Biochemist: How does an antibody grip a surface that mixes exposed hydrocarbon with charged lysines? That is the problem at this site on NirD, the nitrite reductase small subunit from Actinomycetes.

The target is: MSSTVVCRLDQLTPNLGAAALLENDRQIALFRLQSGESETVYAVDNVDPYTGVGVLSRGIVGEHDGRPVVASPLLKQKFYLDTGESLQGDEKSLATYTVGIDDGNVVISE

The starting Fv is: VH: QITLKESGPTLVKPTQTLTLTCTVSGFLEPTDLSHWIRQPPGKALEWLGVIGYLDAKLYNAAFMSRLTITKDNSKNQVVLTMNNMDPVDTATYYCARDKWFETALVYWGQGTLVTVSS VL: DIQMTQSPSSLSASVGDRVTITCKASQDVRFFLAWYQQKPGKAPKLLIYDASKRHTGVPDRFSGSGYGTDFTFTISSLQPEDIATYFCQQFSSTPYTFGQGTKLEIK

Here is the predicted structure of the unmutated complex.
């Protein structure tokens, strides 16, 4: 298991996505969001599985049943950010990544 | 204020190609999707297809072989092309647009009746 | 294709009545269901999205409920201006199919 520092937390704009590249060239999308009384950073694949295009960092963030959701900007296919599961009821999903905050650094564990 | 207006021919002969243009007044968000829908007289609405960001598209499979949706962002226009028209294609044609995270057709044009007859 | 079946196909009610319309999907659509109002000669108007959420500016007398395959649309106190055809649409999978509509008239 390896960990990668991808950015500083203060480089993430609240409620907007940001793209990052892991050392294995995997594109990820990071979302700095408030969940209840705490702030959580979510990390998912940046590639939209319906189209094969790396655009999820530019997605629209919303909520369903108290859980954060991202909508792909291409055709608004929606995914839970905590699990990567598609809301559309098919088997296309996003890989998710464990995110830690270490002294203001955003750290991704694979 | 966002408005949508369909334009094009109101009478088309069988086998001809229909081209309808939807003109959007107001600003266009890149993430808003444009849909085409039709309503045959006295019948249910039928969803035809959608075009979105970077020309991503989905079509109703029943029309896929003769349907093309394109857009021209410089003119705020979305164009429906439907080949090989038949009298059963007589309908009011609507363009519609979603907004933000709402999973619904929020803005609708007034619609245009297209009659297909000899 | 997911078939959307509305009941009833037509309905007469008096001003002030509670009106209920149902929509049944042939497959699970989760919450991806919208309700529209269409008056004669006019384009549809969105009332409810995501099964139960009122669109901005829609009066409180309009509501929706349901999940999965069985959905209900309610007008709590019918007003004269509510004469229209009402229909549902699913947004779970393409083609995004519509119900056949329910024609609502005042007695």
């Amino acid at each position: 298991m390896s960990s990668t520092v991808v950015c500083r937390l203060d480089q993430l704009t609240p409620n907007l996505g940001a793209a990052a590249l892991l050392e294995n060239d995997r594109q990820i999308a990071l979302f700095r969001l408030q969940s209840g009384e705490s702030e959580t950073v979510y990390a998912v694949d940046n590639v939209d599985p319906y189209t094969g295009v790396g655009v999820l960092s530019r997605g629209i963030v919303g909520e369903h049943d108290g859980r954060p959701v991202v909508a792909s900007p291409l055709l608004k296919q929606k995914f839970y950010l905590d699990t990567g599961e598609s809301l559309q009821g098919d088997e296309k999903s996003l890989a998710t990544y464990t995110v830690g905050i270490d002294d203001g650094n955003v750290v991704i564990s694979e | 204020q966002i408005t949508l207006k369909e334009s094009g021919p109101t009478l088309v002969k069988p086998t001809q190609t229909l081209t309808l243009t939807c003109t959007v007044s107001g600003f266009l968000e890149p993430t808003d999707l444009s849909h085409w829908i039709r309503q045959p007289p006295g019948k249910a609405l039928e969803w035809l297809g959608v075009i979105g960001y970077l020309d991503a598209k989905l079509y109703n499979a029943a029309f896929m072989s003769r349907l093309t949706i394109t857009k021209d962002n410089s003119k705020n226009q979305v164009v429906l092309t439907m080949n090989n028209m038949d009298p059963v294609d007589t309908a009011t044609y609507y363009c519609a647009r979603d907004k933000w995270f709402e999973t619904a057709l929020v803005y609708w044009g007034q619609g245009t009746l297209v009659t297909v007859s000899s | 294709d997911i078939q959307m079946t509305q009941s009833p196909s037509s309905l007469s009610a008096s001003v002030g009545d509670r009106v209920t319309i149902t929509c049944k999907a042939s497959q699970d659509v989760r919450f991806f269901l919208a309700w529209y109002q269409q008056k004669p000669g006019k384009a549809p108007k969105l009332l409810i999205y995501d099964a139960s959420k009122r669109h901005t500016g829609v009066p409180d007398r309009f509501s929706g409920s349901g999940y999965g395959t069985d959905f209900t649309f309610t007008i709590s106190s019918l007003q004269p201006e509510d004469i229209a055809t009402y229909f549902c649409q699913q947004f779970s999978s393409t083609p995004y199919t519509f119900g056949q509509g329910t024609k609502l008239e005042i007695k």

Structural biologist: It has to cover the hydrophobic parts while leaving the charges a partner or access to water. All structures and effects on binding here are computed, not measured. H: and L: mark the antibody's heavy and light chains, target residues have no prefix, and numbering is sequential along each chain.

Biochemist: What does changing H:phenylalanine 101 to tryptophan do?

Structural biologist: Predicted binding stays about the same, so phenylalanine remains. From CDR-H3, its ring lies across the target's strands, touching Ile60, Val61, Gly62, Val69, Ala71 and Lys78. Tryptophan keeps only Val61 and Gly62, while L:Arg30 gains a hydrogen bond to the Ser86 backbone, which may compensate.

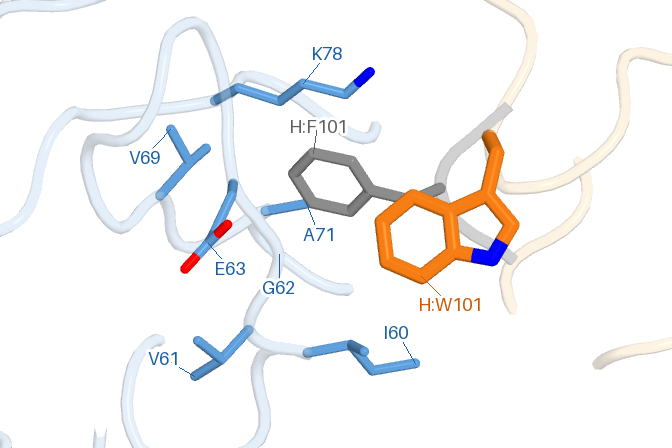
H:phenylalanine 101 (gray) to tryptophan (orange), with target residues including Val61 and Gly62 in blue. Dashes in these pictures mark polar contacts in a single prediction; the text follows the consensus of the predictions, so the two can differ.

Biochemist: And H:threonine 31 to tyrosine with H:phenylalanine 101 to alanine?

Structural biologist: That mutant is a poorer predicted binder. H:Thr31, in CDR-H1, normally rests against Ile60 and Pro73 and makes a backbone hydrogen bond with Lys76. The mutant cannot be placed reliably. Losing the ring over the strands is a plausible cause, but either change could contribute.

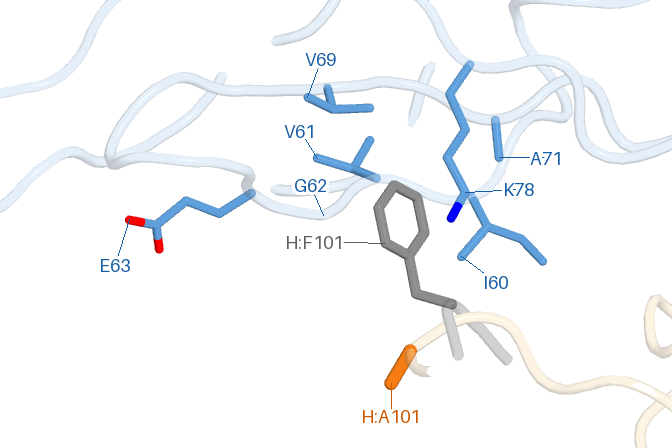
H:phenylalanine 101 to alanine, with target Ile60, Val69 and Ala71.

Biochemist: What about H:lysine 99 to asparagine?

Structural biologist: It is a comparable predicted binder and is not kept. Either side chain at this CDR-H3 position only grazes Lys76. A hydrogen bond appears between L:Ser92 and the Gln88 backbone, without evident benefit.

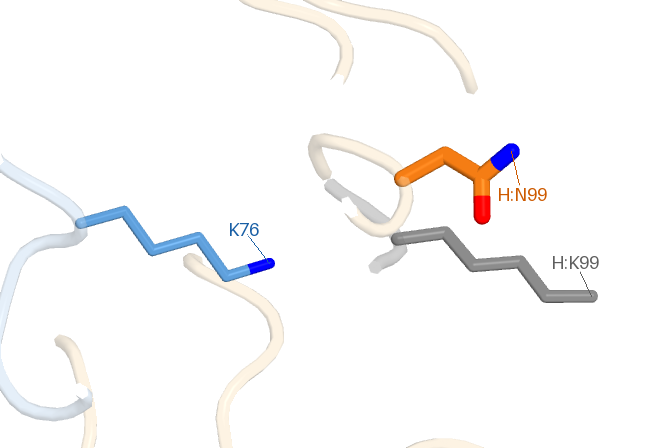
H:lysine 99 to asparagine, beside target Lys76.

Biochemist: In the light chain, how does L:phenylalanine 31 to serine fare?

Structural biologist: It gives a poorer predicted binder. This CDR-L1 ring sits against His64 and Leu87, which a small hydroxyl side chain probably cannot cover, although the mutant's binding geometry is uncertain.

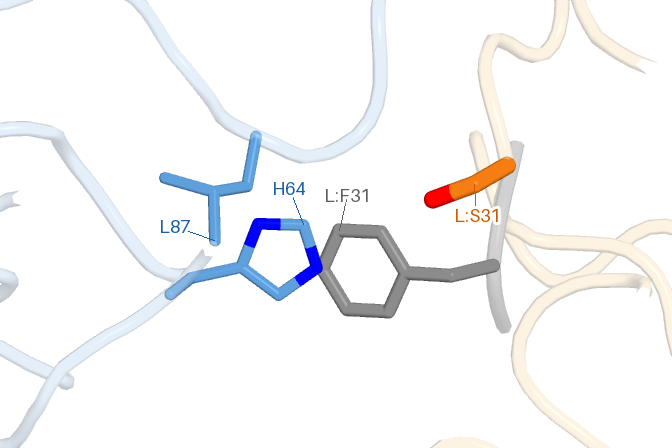
L:phenylalanine 31 to serine, near target His64 and Leu87.

Biochemist: Take H:glutamate 102 to isoleucine together with L:serine 92 to valine.

Structural biologist: This is a better predicted binder and becomes the current lead. In CDR-L3, serine hardly reaches Gln88, whereas the branched valine packs against it. Neither residue at H:102 makes a lasting target contact. Removing that charge could still matter, so the credit belongs to the pair.

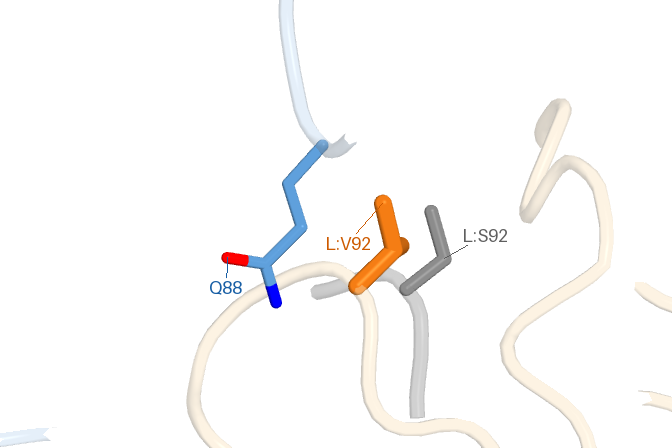
L:serine 92 to valine, beside target Gln88.

Biochemist: On that background, what about L:phenylalanine 31 to glutamine?

Structural biologist: The result is a far poorer predicted binder than the current lead. No dependable model of the complex emerges, but a longer polar side chain apparently cannot replace the ring against His64 and Leu87 either.

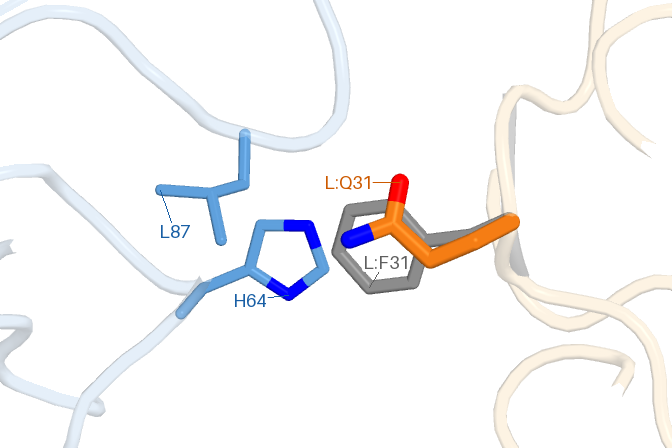
L:phenylalanine 31 to glutamine, overlaid on the earlier design's pose near target His64 and Leu87.

Biochemist: And L:phenylalanine 31 to isoleucine?

Structural biologist: Also a far poorer predicted binder, again with no trustworthy placement. Since isoleucine is hydrophobic, the serine, glutamine and isoleucine results together suggest that His64 and Leu87 favor a broad, flat aromatic face.

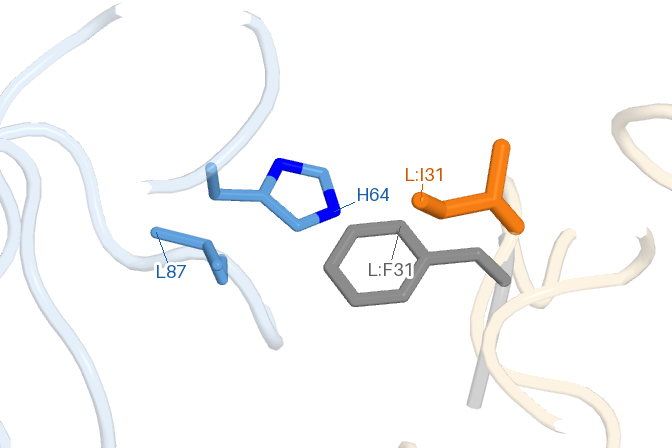
L:phenylalanine 31 to isoleucine, with target His64 and Leu87.

Biochemist: What happens with H:leucine 58 to glutamate?

Structural biologist: It makes a better predicted binder, and the change joins the current lead. Leucine in CDR-H2 packs against Leu75, which glutamate scarcely touches. Elsewhere, H:Tyr53 gains contact with the target's Arg58, and H:Asp98 loses its packing against Lys76. These shifts do not clearly explain the gain.

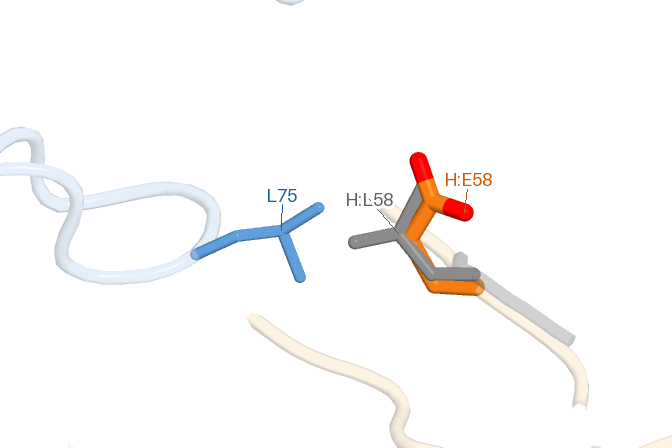
H:leucine 58 to glutamate, near target Leu75.

Biochemist: How about L:phenylalanine 91 to aspartate plus L:threonine 94 to phenylalanine?

Structural biologist: Together they give a far better predicted binder, and both are carried forward. Threonine has no consistent target contact, but the new CDR-L3 ring reaches Leu75, a good hydrophobic match. Position L:91 only brushes Gln88 before and after. H:Asp98 and H:Thr103 also gain packing against Lys76, while H:Tyr53 leaves Arg58. Covering Leu75 is an attractive explanation, though neither change is tested alone.

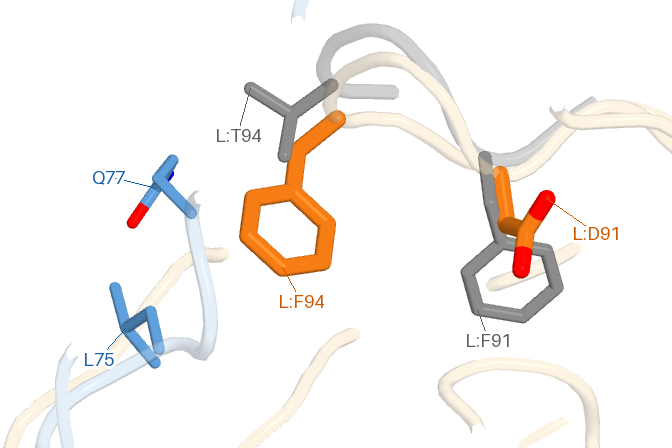
L:threonine 94 to phenylalanine and L:phenylalanine 91 to aspartate, with target Leu75 and Gln77.

Biochemist: What of H:phenylalanine 101 to aspartate with L:valine 92 to threonine?

Structural biologist: Against the current lead, it is a far poorer predicted binder. Aspartate keeps a backbone hydrogen bond with Lys78 but loses all the ring's packing. Threonine gives up the packing and backbone hydrogen bond that valine now makes with Gln88. Both losses may count.

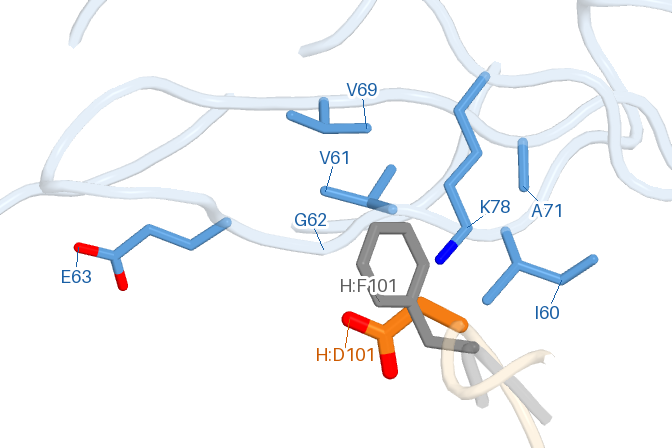
H:phenylalanine 101 to aspartate, with target Ile60, Val69 and Lys78.

Biochemist: And H:glycine 52 to arginine with H:isoleucine 102 to glutamine?

Structural biologist: That pair yields a far poorer predicted binder. Glycine in CDR-H2 barely meets Leu74, whereas arginine packs against Pro73 and Leu74 and hydrogen-bonds to the Pro73 backbone. Glutamine turns a marginal contact with Lys76 into a backbone hydrogen bond. However, H:Tyr53 loses Pro73 and Leu74, and H:Thr31 loses Pro73, so the bulky arginine may be displacing well-fitted neighbors.

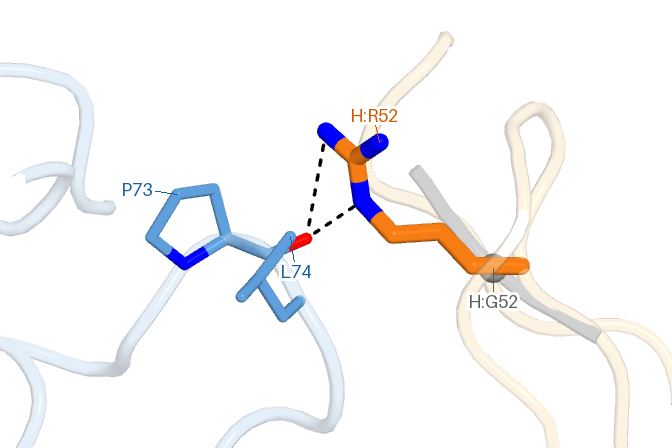
H:glycine 52 to arginine, beside target Pro73 and Leu74.

Biochemist: What comes of H:leucine 54 to methionine plus H:threonine 103 to tyrosine?

Structural biologist: A far poorer predicted binder. Methionine contacts Leu74 just as leucine does. Threonine packs only against Lys76, while tyrosine also reaches Lys78 and Gln88 and hydrogen-bonds to Gln88 and the Lys76 backbone. Yet the backbone hydrogen bonds from H:Thr31 to Lys76 and L:Val92 to Gln88 disappear. The added contacts perhaps disturb the existing fit.

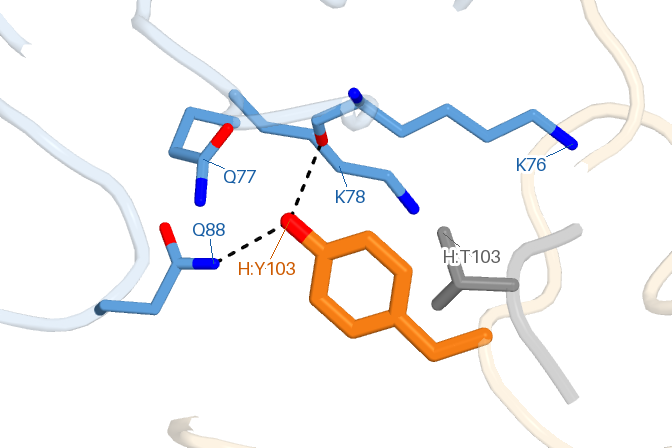
H:threonine 103 to tyrosine, among target Lys76, Lys78 and Gln88.

Biochemist: Consider H:aspartate 98 to glutamate with L:aspartate 91 to glycine.

Structural biologist: This too is a far poorer predicted binder. Glutamate preserves the packing and salt bridge with Lys76, and glycine skims Lys76 where aspartate skims Gln88. H:Trp100 gains Gly59 and Pro73, but H:Asp32 loses its Lys76 salt bridge, and H:Thr31 loses both Pro73 and its hydrogen bond with Lys76. A longer acid or a more flexible CDR-L3 could upset the arrangement around that lysine.

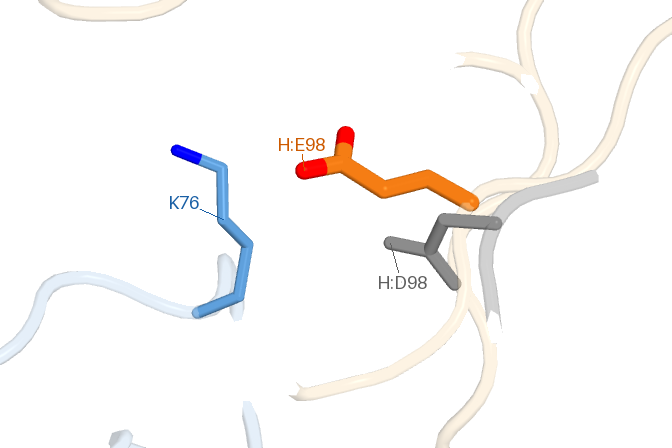
H:aspartate 98 to glutamate, beside target Lys76.

Biochemist: What about H:threonine 31 to tyrosine with H:phenylalanine 101 to asparagine?

Structural biologist: The mutant is a far poorer predicted binder. Tyrosine keeps Ile60 and Pro73 and adds Arg58, but lacks the backbone hydrogen bond with Lys76. Asparagine retains only the backbone bond with Lys78, and L:Val92 loses its bond with Gln88. Uncovering the strands probably hurts, though the effects cannot be separated.

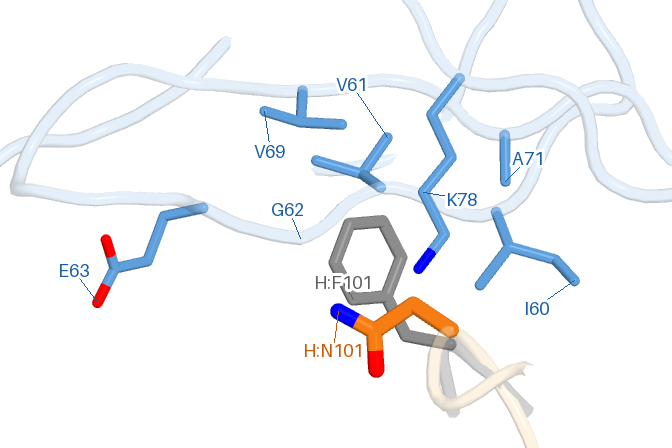
H:phenylalanine 101 to asparagine, with target Ile60, Ala71 and Lys78.

Biochemist: And H:alanine 56 to phenylalanine?

Structural biologist: It is about as good a predicted binder as the current lead, so alanine stays. Alanine in CDR-H2 already touches Leu74 and Leu75. The ring adds Thr51 and Val53, but the wider footprint brings no clear advantage.

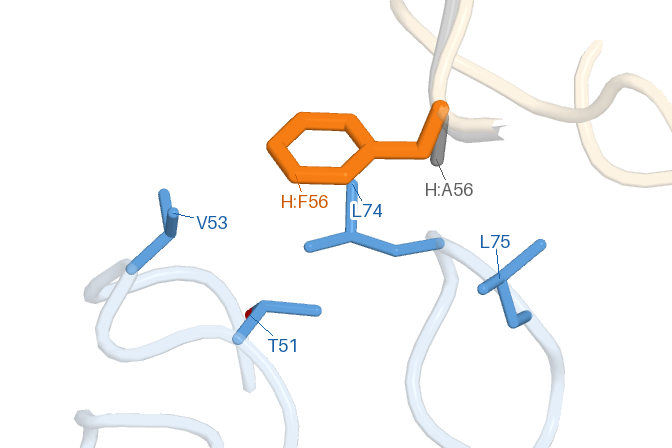
H:alanine 56 to phenylalanine, with target Thr51, Val53, Leu74 and Leu75.

Biochemist: Which design is best overall?

Structural biologist: The one carrying H:Glu58, H:Ile102, L:Asp91, L:Val92 and L:Phe94. It is a far better predicted binder than the start, with a confidently modelled interface.

Its sequence is: VH: QITLKESGPTLVKPTQTLTLTCTVSGFLEPTDLSHWIRQPPGKALEWLGVIGYLDAKEYNAAFMSRLTITKDNSKNQVVLTMNNMDPVDTATYYCARDKWFITALVYWGQGTLVTVSS VL: DIQMTQSPSSLSASVGDRVTITCKASQDVRFFLAWYQQKPGKAPKLLIYDASKRHTGVPDRFSGSGYGTDFTFTISSLQPEDIATYFCQQDVSFPYTFGQGTKLEIK

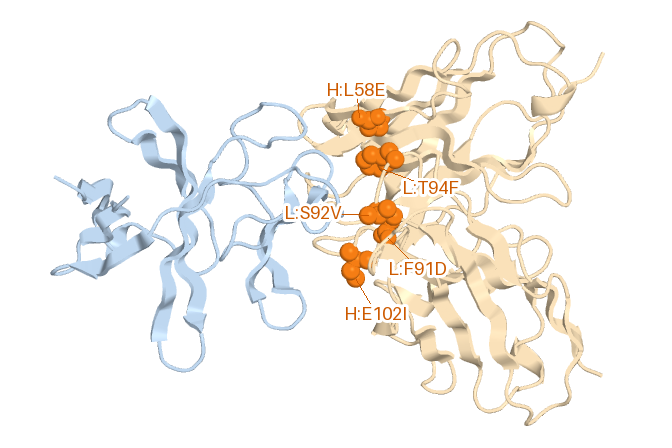
The final complex, with the target pale blue, the binder pale orange and side chains differing from the start as orange spheres.

Biochemist: So what does this target want from a binder?

Structural biologist: The predictions favor aromatic rings at H:101, over the strands, and at L:31, against His64 and Leu87. They favor hydrophobic cover for the loop from Pro73 to Leu75, supplied by H:Leu33, H:Tyr53, H:Leu54, H:Ala56 and L:Phe94, with glutamate preferred to leucine nearby at H:58. Lys76 pairs with the short acids H:Asp32 and H:Asp98 and makes backbone hydrogen bonds with H:Thr31 and H:Trp100, while L:Phe32 and L:Val92 pack against Gln88.

They disfavor nonaromatic replacements at L:31. On the less direct evidence of paired changes, they also argue against small or polar residues at H:101, bulk at H:52 or H:103, and a longer acid at H:98. Extra contacts are not expected to help when they cost the established packing and hydrogen bonds around Pro73 and Lys76.